User: A lone lysine stands out among the mostly hydrophobic residues of a site on UPF0434 protein X737_31645, from Hyphomicrobiales. That protein is the target, and the binder is a nanobody.

Target: MVDGREGKKVNVDPKLLELLACPLTKGPLSWDPERGELISRVARLAYPVRDGIPIMLPSEARSLPFDDGLPPPRLGGPS

Starting nanobody: QVQLQESGGGLVQAGGSLRLSCAASGNTSSILVMGWYRQAPGKEREFVAAINTGGRTAYADSVKGRFTISRDNAKNTVYLQMNSLKPEDTAVYYCASNFGSYWGQGTQVTVSS

In silico complex, binder last:
């Protein structure tokens, strides 16, 4: 589905993203403008950005698959 | 919920100094970055300075060398030391967490020439 967007933006200069760290690992984050997310590779989490504001809560983060290209794991874990 | 409370604003002559404070309360463990923004009449709010929990800082070019942001983690408080103030620094100064997740009410800084 095409929604007319060309990428996601934060409300701040992207260089300021270096000040943020993963709340679980304290490690660096990578900005993904296409998905509008801040990626913690060590934690395998993608933190959302909503209305240009980073949401740095693990409970709001999307779990990353181990390899690229796979759909994200379902939330709620194995039953 | 996070509550932010600024203090320390006022009237000062050009060349003078002020120190702003921002005390955070509530769910402060969620705060990774604290920052200062300012808005002059008729202008858009602009970034001034930020500091993360590790003490790393960033500044707007217009304030580098004159303003210093610092943090007291034990008090959940950040400070903005403003030296060599100019009339163009006149603005309402706002504290914000995590690049705008929560905002304070603002404190007025007026620099007279």
């Amino acid at each position: 589905m095409v929604d007319g967007r060309e990428g996601k933006k934060v409300n701040v200069d992207p260089k300021l993203l270096e000040l943020l760290a993963c709340p679980l690992t304290k490690g660096p984050l990578s900005w993904d403008p296409e998905r509008g997310e801040l990626i913690s590779r060590v934690a395998r989490l993608a933190y959302p950005v909503r209305d240009g504001i980073p949401i740095m809560l693990p409970s709001e983060a999307r779990s990353l698959p181990f390899d690229d290209g796979l759909p994200p794991p379902r939330l709620g874990g194995p039953s | 919920q996070v509550q932010l409370q600024e203090s320390g604003g006022g009237l000062v002559q050009a060349g003078g100094s002020l120190r702003l404070s921002c005390a955070a309360s509530g769910n402060t463990s969620s705060i990774l970055v604290m920052g200062w923004y300012r808005q002059a009449p008729g202008k858009e709010r602009e970034f001034v300075a930020a500091i993360n929990t590790g003490g790393r800082t960033a500044y707007a070019d217009s304030v580098k060398g004159r303003f210093t942001i610092s943090r007291d983690n034990a008090k959940n408080t950040v400070y903005l030391q403003m030296n060599s103030l100019k009339p163009e620094d006149t603005a309402v100064y706002y504290c914000a967490s995590n690049f705008g997740s929560y905002w304070g009410q603002g404190t007025q800084v007026t620099v007279s020439s």

Where do they meet?

Model: Every structure and outcome here is a model's prediction, not a laboratory measurement. Numbering runs sequentially along each chain, without an antibody scheme. The binder's three CDR loops and its framework residue F47 gather around the target's L16, L19 and L20, in and just beyond a helix.

User: The binder's N52, in CDR2, rests against target L19 and hydrogen-bonds to its backbone. Assume N52Y is introduced. Is binding predicted to drop?

Model: Yes, sharply. The model finds no reliable placement for this design. Tyrosine is probably too large to reproduce asparagine's close approach to the backbone.

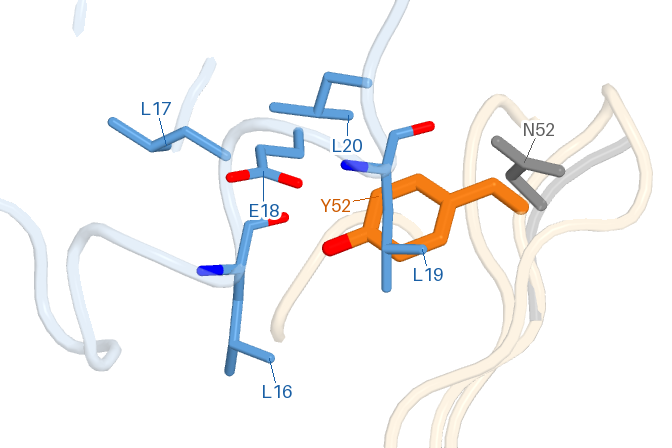
N52Y overlaid on the earlier pose, with the old side chain gray, the new one orange and target residues L16 through L20 blue. Each close-up shows one of several predicted models, with close polar atoms joined by dashes; a bond that most other predictions lack is treated as absent in the text.

User: How does N52R, replacing that same asparagine, stack up against the starting design?

Model: Far behind it in predicted binding, again without a dependable pose. Arginine can donate hydrogen bonds, but its length and charge likely suit this spot poorly.

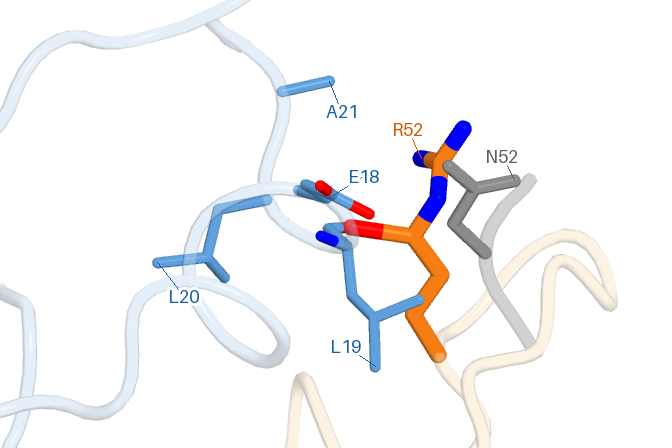
N52R beside target E18, L19, L20 and A21.

User: The binder's R56, also in CDR2, lies against target L19. Is predicted binding lower or higher after R56H?

Model: Much lower, and the docking becomes uncertain. Histidine's short, rigid ring may be unable to reach along the leucine as arginine's flexible chain does.

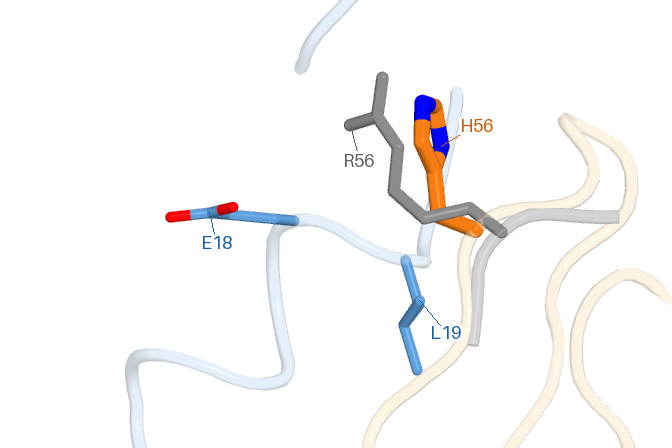
R56H overlaid on the earlier pose, near target E18 and L19.

User: In CDR3, the binder's F99 nestles among target V12, L16, L19, L20 and P54. Assess whether F99Y damages binding.

Model: It does; predicted binding suffers badly, and no convincing complex emerges. Tyrosine adds only a hydroxyl, but burying that polar group among hydrocarbon side chains is probably costly.

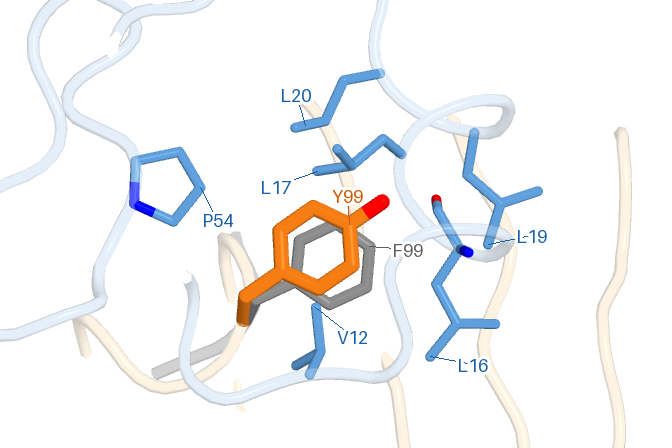
F99Y overlaid on the earlier pose, among target V12, L16, L19, L20 and P54.

User: Next door, the binder's G100 only grazes target I53. What's the predicted outcome of G100W?

Model: A reduction in binding, so the starting design remains the current lead. The variant has no trustworthy pose. Tryptophan may crowd the interface, or CDR3 may need glycine's flexibility.

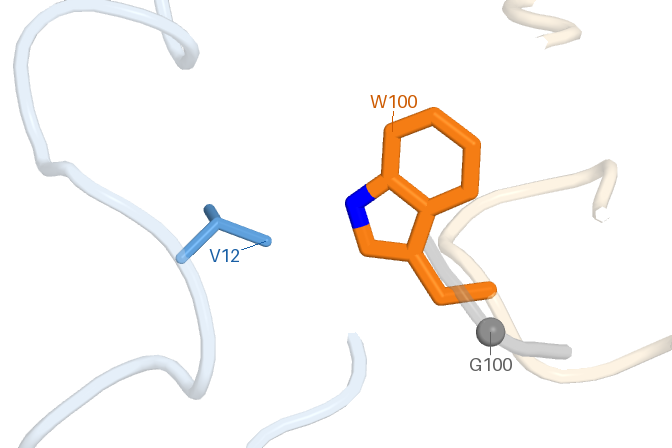
G100W overlaid on the earlier pose, near target V12.

User: The binder's V33, in CDR1, touches target L19 and L20. Assume V33L is introduced. Is binding predicted to drop?

Model: No, it's predicted to rise, and this design becomes the current lead. L33 reaches target L16 as well as L19 and L20, and the pose shifts. Binder L32 trades target M56 for P54, binder F47 picks up target D13 and K15, and binder R56 and F99 let go of L19. The longer side chain plausibly fills the leucine patch better, though the rearrangement may contribute too.

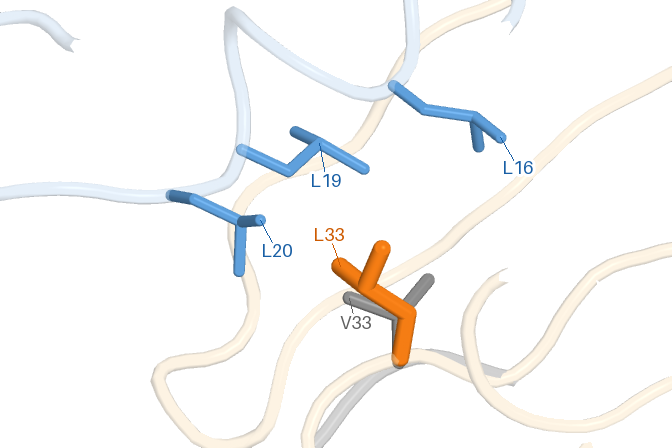
V33L with target L16, L19 and L20, the old binder overlaid on the new pose.

User: The binder's S101, in CDR3, sits against target G52 and I53. How does S101R stack up against the current lead?

Model: Far behind it in modelled binding. R101 keeps the contact with I53 but loses G52. A small residue may fit more closely against this target loop.

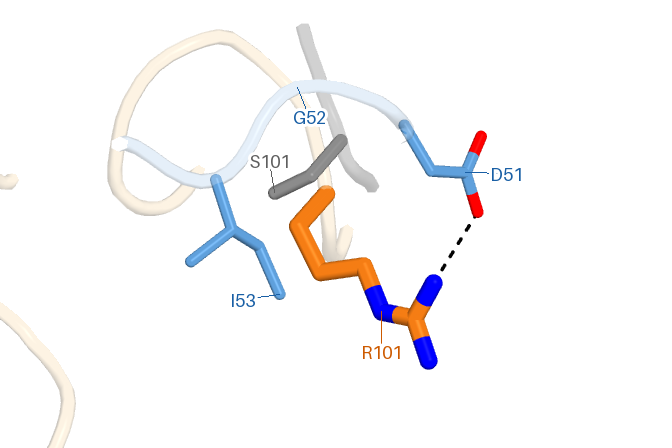
S101R beside target D51, G52 and I53.

User: The binder's F99 now touches target V10, V12, L16, L20, L38, V49, G52 and P54, with a backbone-to-backbone hydrogen bond to G52. Is predicted binding lower or higher after F99L?

Model: Neither; it's essentially the same, and the current lead keeps F99. Leucine retains the hydrogen bond and the packing on V12, L16, V49, G52 and P54, while binder L33 loses target L16 and L19. The pocket seems to need a nonpolar occupant more than an aromatic ring.

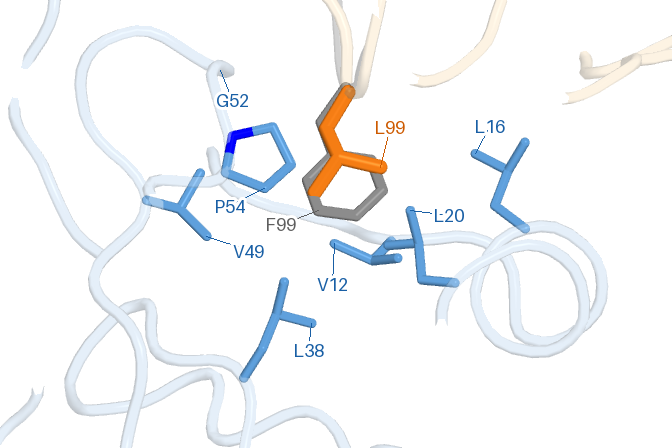
F99L among target V12, L16, L20, L38, V49, G52 and P54.

User: The binder's L33 lies across target L16, L19 and L20. Assess whether L33N damages binding.

Model: It does; computed binding falls steeply, and the model cannot place the binder with confidence. Asparagine is close to leucine in size, so the likely problem is a polar amide facing a greasy surface.

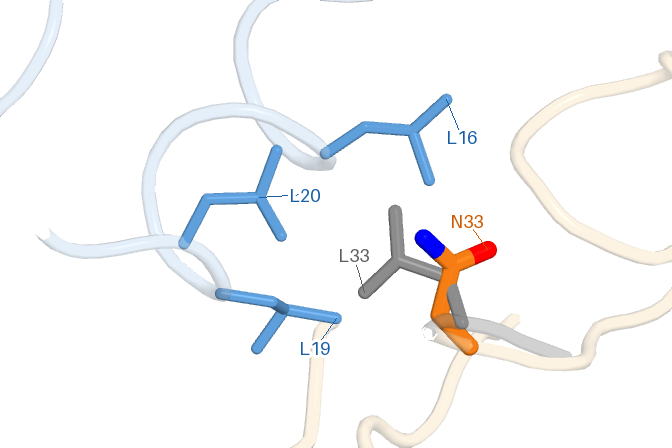
L33N overlaid on the earlier pose, facing target L16, L19 and L20.

User: Its CDR1 neighbor L32 contacts target L20 and P54. What's the predicted outcome of L32F?

Model: A large reduction in binding, with no reliable pose. Phenylalanine is also hydrophobic, which suggests that its broad, rigid ring is a poor shape for the space.

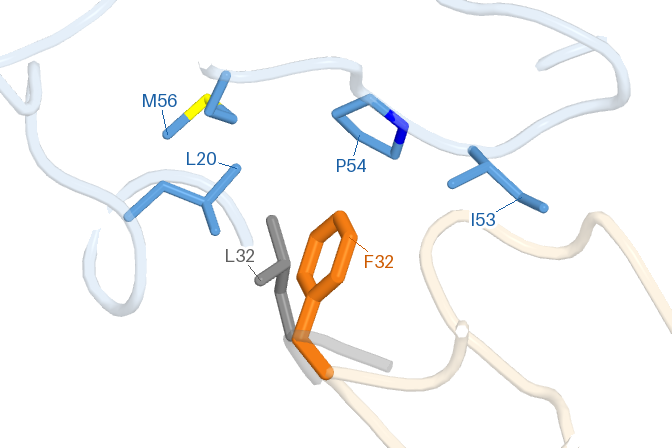
L32F near target L20, I53, P54 and M56.

User: Back at the binder's S101, against target G52 and I53, assume S101K is introduced. Is binding predicted to drop?

Model: Yes, by a wide margin. K101 packs against target D51 and G52 and forms a salt bridge with D51, but leaves I53. The charge pair apparently cannot make up for putting a long side chain in serine's place.

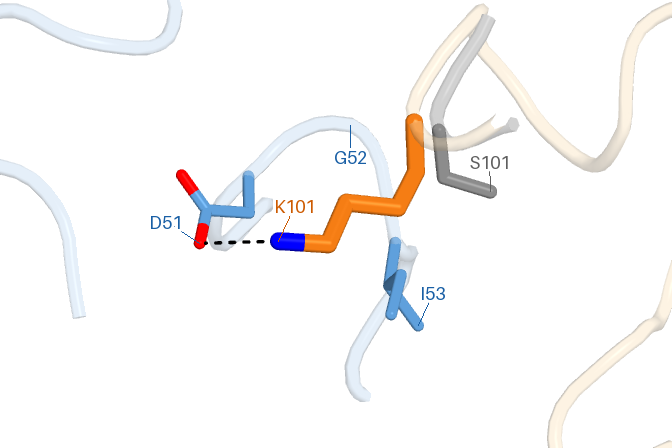
S101K beside target D51, G52 and I53.

User: The binder's S30, in CDR1, just brushes target I53. How does S30R stack up against the current lead?

Model: Ahead of it in predicted binding, so S30R is carried forward with V33L. R30 now packs against I53. No salt bridge appears, so the gain may come from arginine's long chain covering the isoleucine.

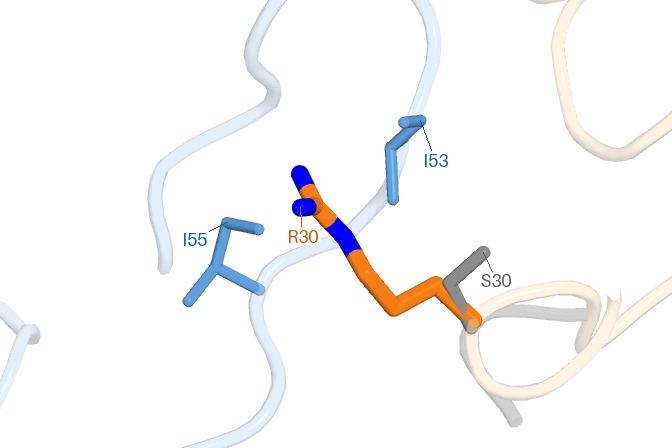
S30R near target I53 and I55.

User: The binder's S101 still meets target G52 and I53. Is predicted binding lower or higher after S101E?

Model: Much lower. E101 keeps both contacts and adds target D51, so lost packing doesn't explain it. Repulsion from D51 is possible, but arginine and lysine also fare badly here, which points to size or charge of either sign.

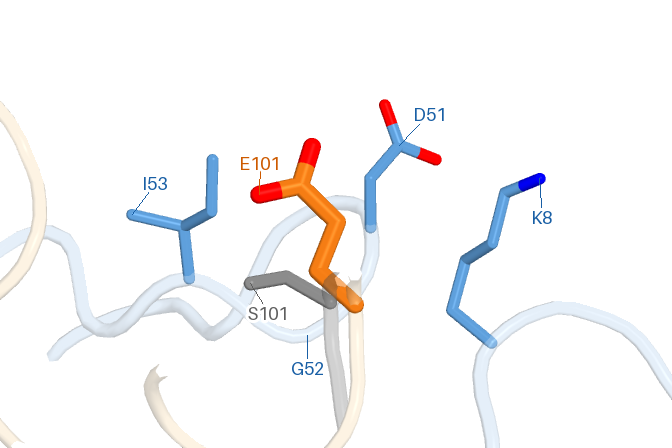
S101E with target K8, D51, G52 and I53.

User: The binder's A58, in CDR2, touches target K15 and L19. Assess whether A58N damages binding.

Model: It doesn't; predicted binding improves, and A58N joins the current lead. N58 keeps both contacts and adds hydrogen bonds to target E18 and the backbone of K15. These probably outweigh binder F99's loss of contact with target L38 and V49.

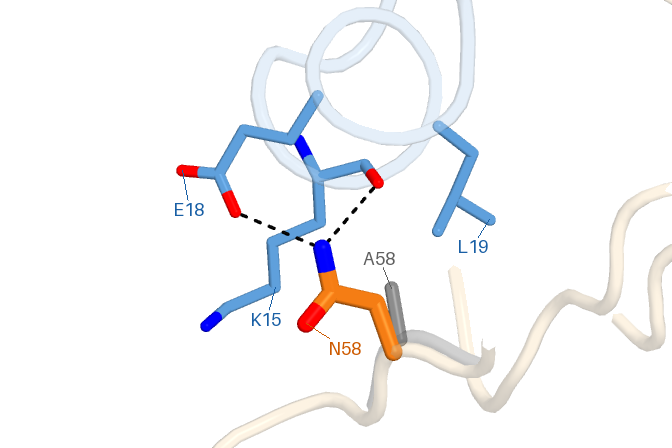
A58N beside target K15, E18 and L19.

User: What's the predicted outcome of N58H, which replaces that asparagine against target K15, E18 and L19?

Model: A large reduction in binding, so N58 stays. The variant's placement is uncertain. Histidine can form hydrogen bonds, but its bulkier ring likely cannot match the amide's geometry.

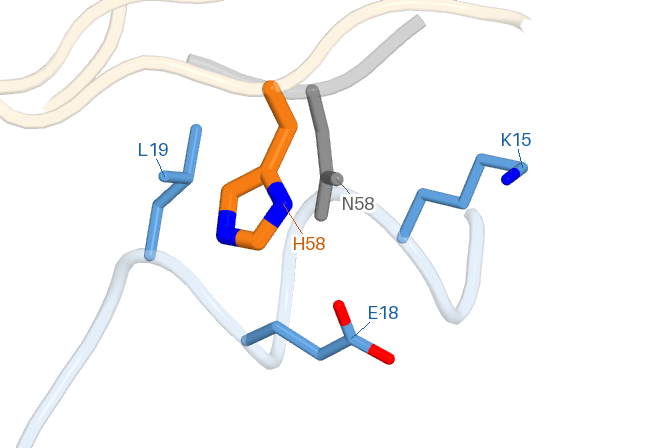
N58H overlaid on no other edit, shown close up with target K15, E18 and L19.

User: The binder's N52 still touches target L19 and bonds to its backbone. Assume N52M is introduced. Is binding predicted to drop?

Model: Yes, it's predicted to drop. M52 lies against target L19 and L20, but the hydrogen bond is gone. Binder F99 regains target L38 and V49, while binder L32 loses L20 and binder L33 loses L19 and L20. Methionine seems to remove a polar anchor and displace CDR1 from the leucines.

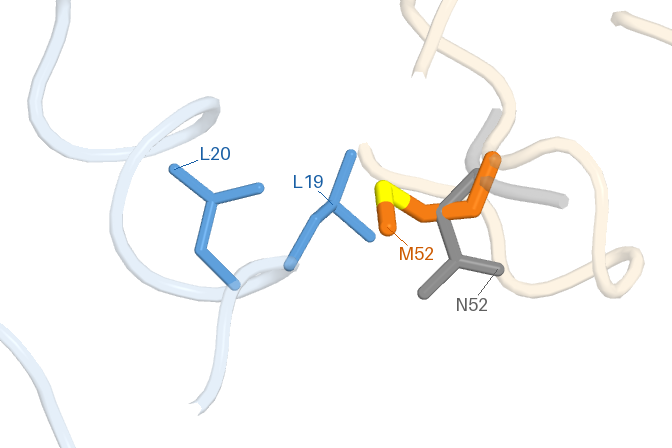
N52M beside target L19 and L20.

User: Which design comes out best overall?

Model: The one carrying S30R/V33L/A58N. It is predicted to bind far better than the starting design, with a confidently modelled interface.

Its sequence: QVQLQESGGGLVQAGGSLRLSCAASGNTSRILLMGWYRQAPGKEREFVAAINTGGRTNYADSVKGRFTISRDNAKNTVYLQMNSLKPEDTAVYYCASNFGSYWGQGTQVTVSS

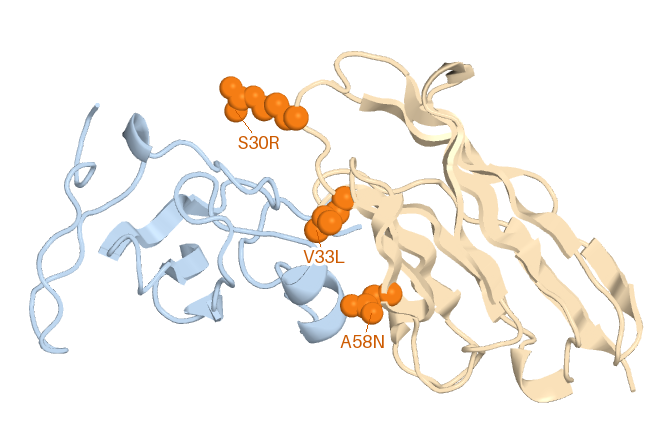
The whole final complex, with the target pale blue, the binder pale orange and the side chains changed by S30R/V33L/A58N as orange spheres.

User: What does this target want from a binder?

Model: The predictions favor a closely fitted nonpolar center. Binder L33 covers target L16, L19 and L20, and binder L32 meets L20 and P54. Binder position 99, as phenylalanine or leucine, sits among target V12, L16 and P54 while its backbone bonds to G52.

Around that center, they favor compact amides at binder positions 52 and 58, which hydrogen-bond to the target backbone at L19 and K15. Long arginines suit the edges: binder R30 covers target I53, and binder R56, in the best design, touches target L19 and bonds to the backbone of E18. The target's K15 also draws in the binder's framework, through packing with F47 and a salt bridge with D61.

They disfavor polar groups at binder positions 33 and 99, aromatic rings at 32, 56 and 58, and larger replacements for N52. Binder G100 and S101 are best left small, even where a longer side chain offers a salt bridge.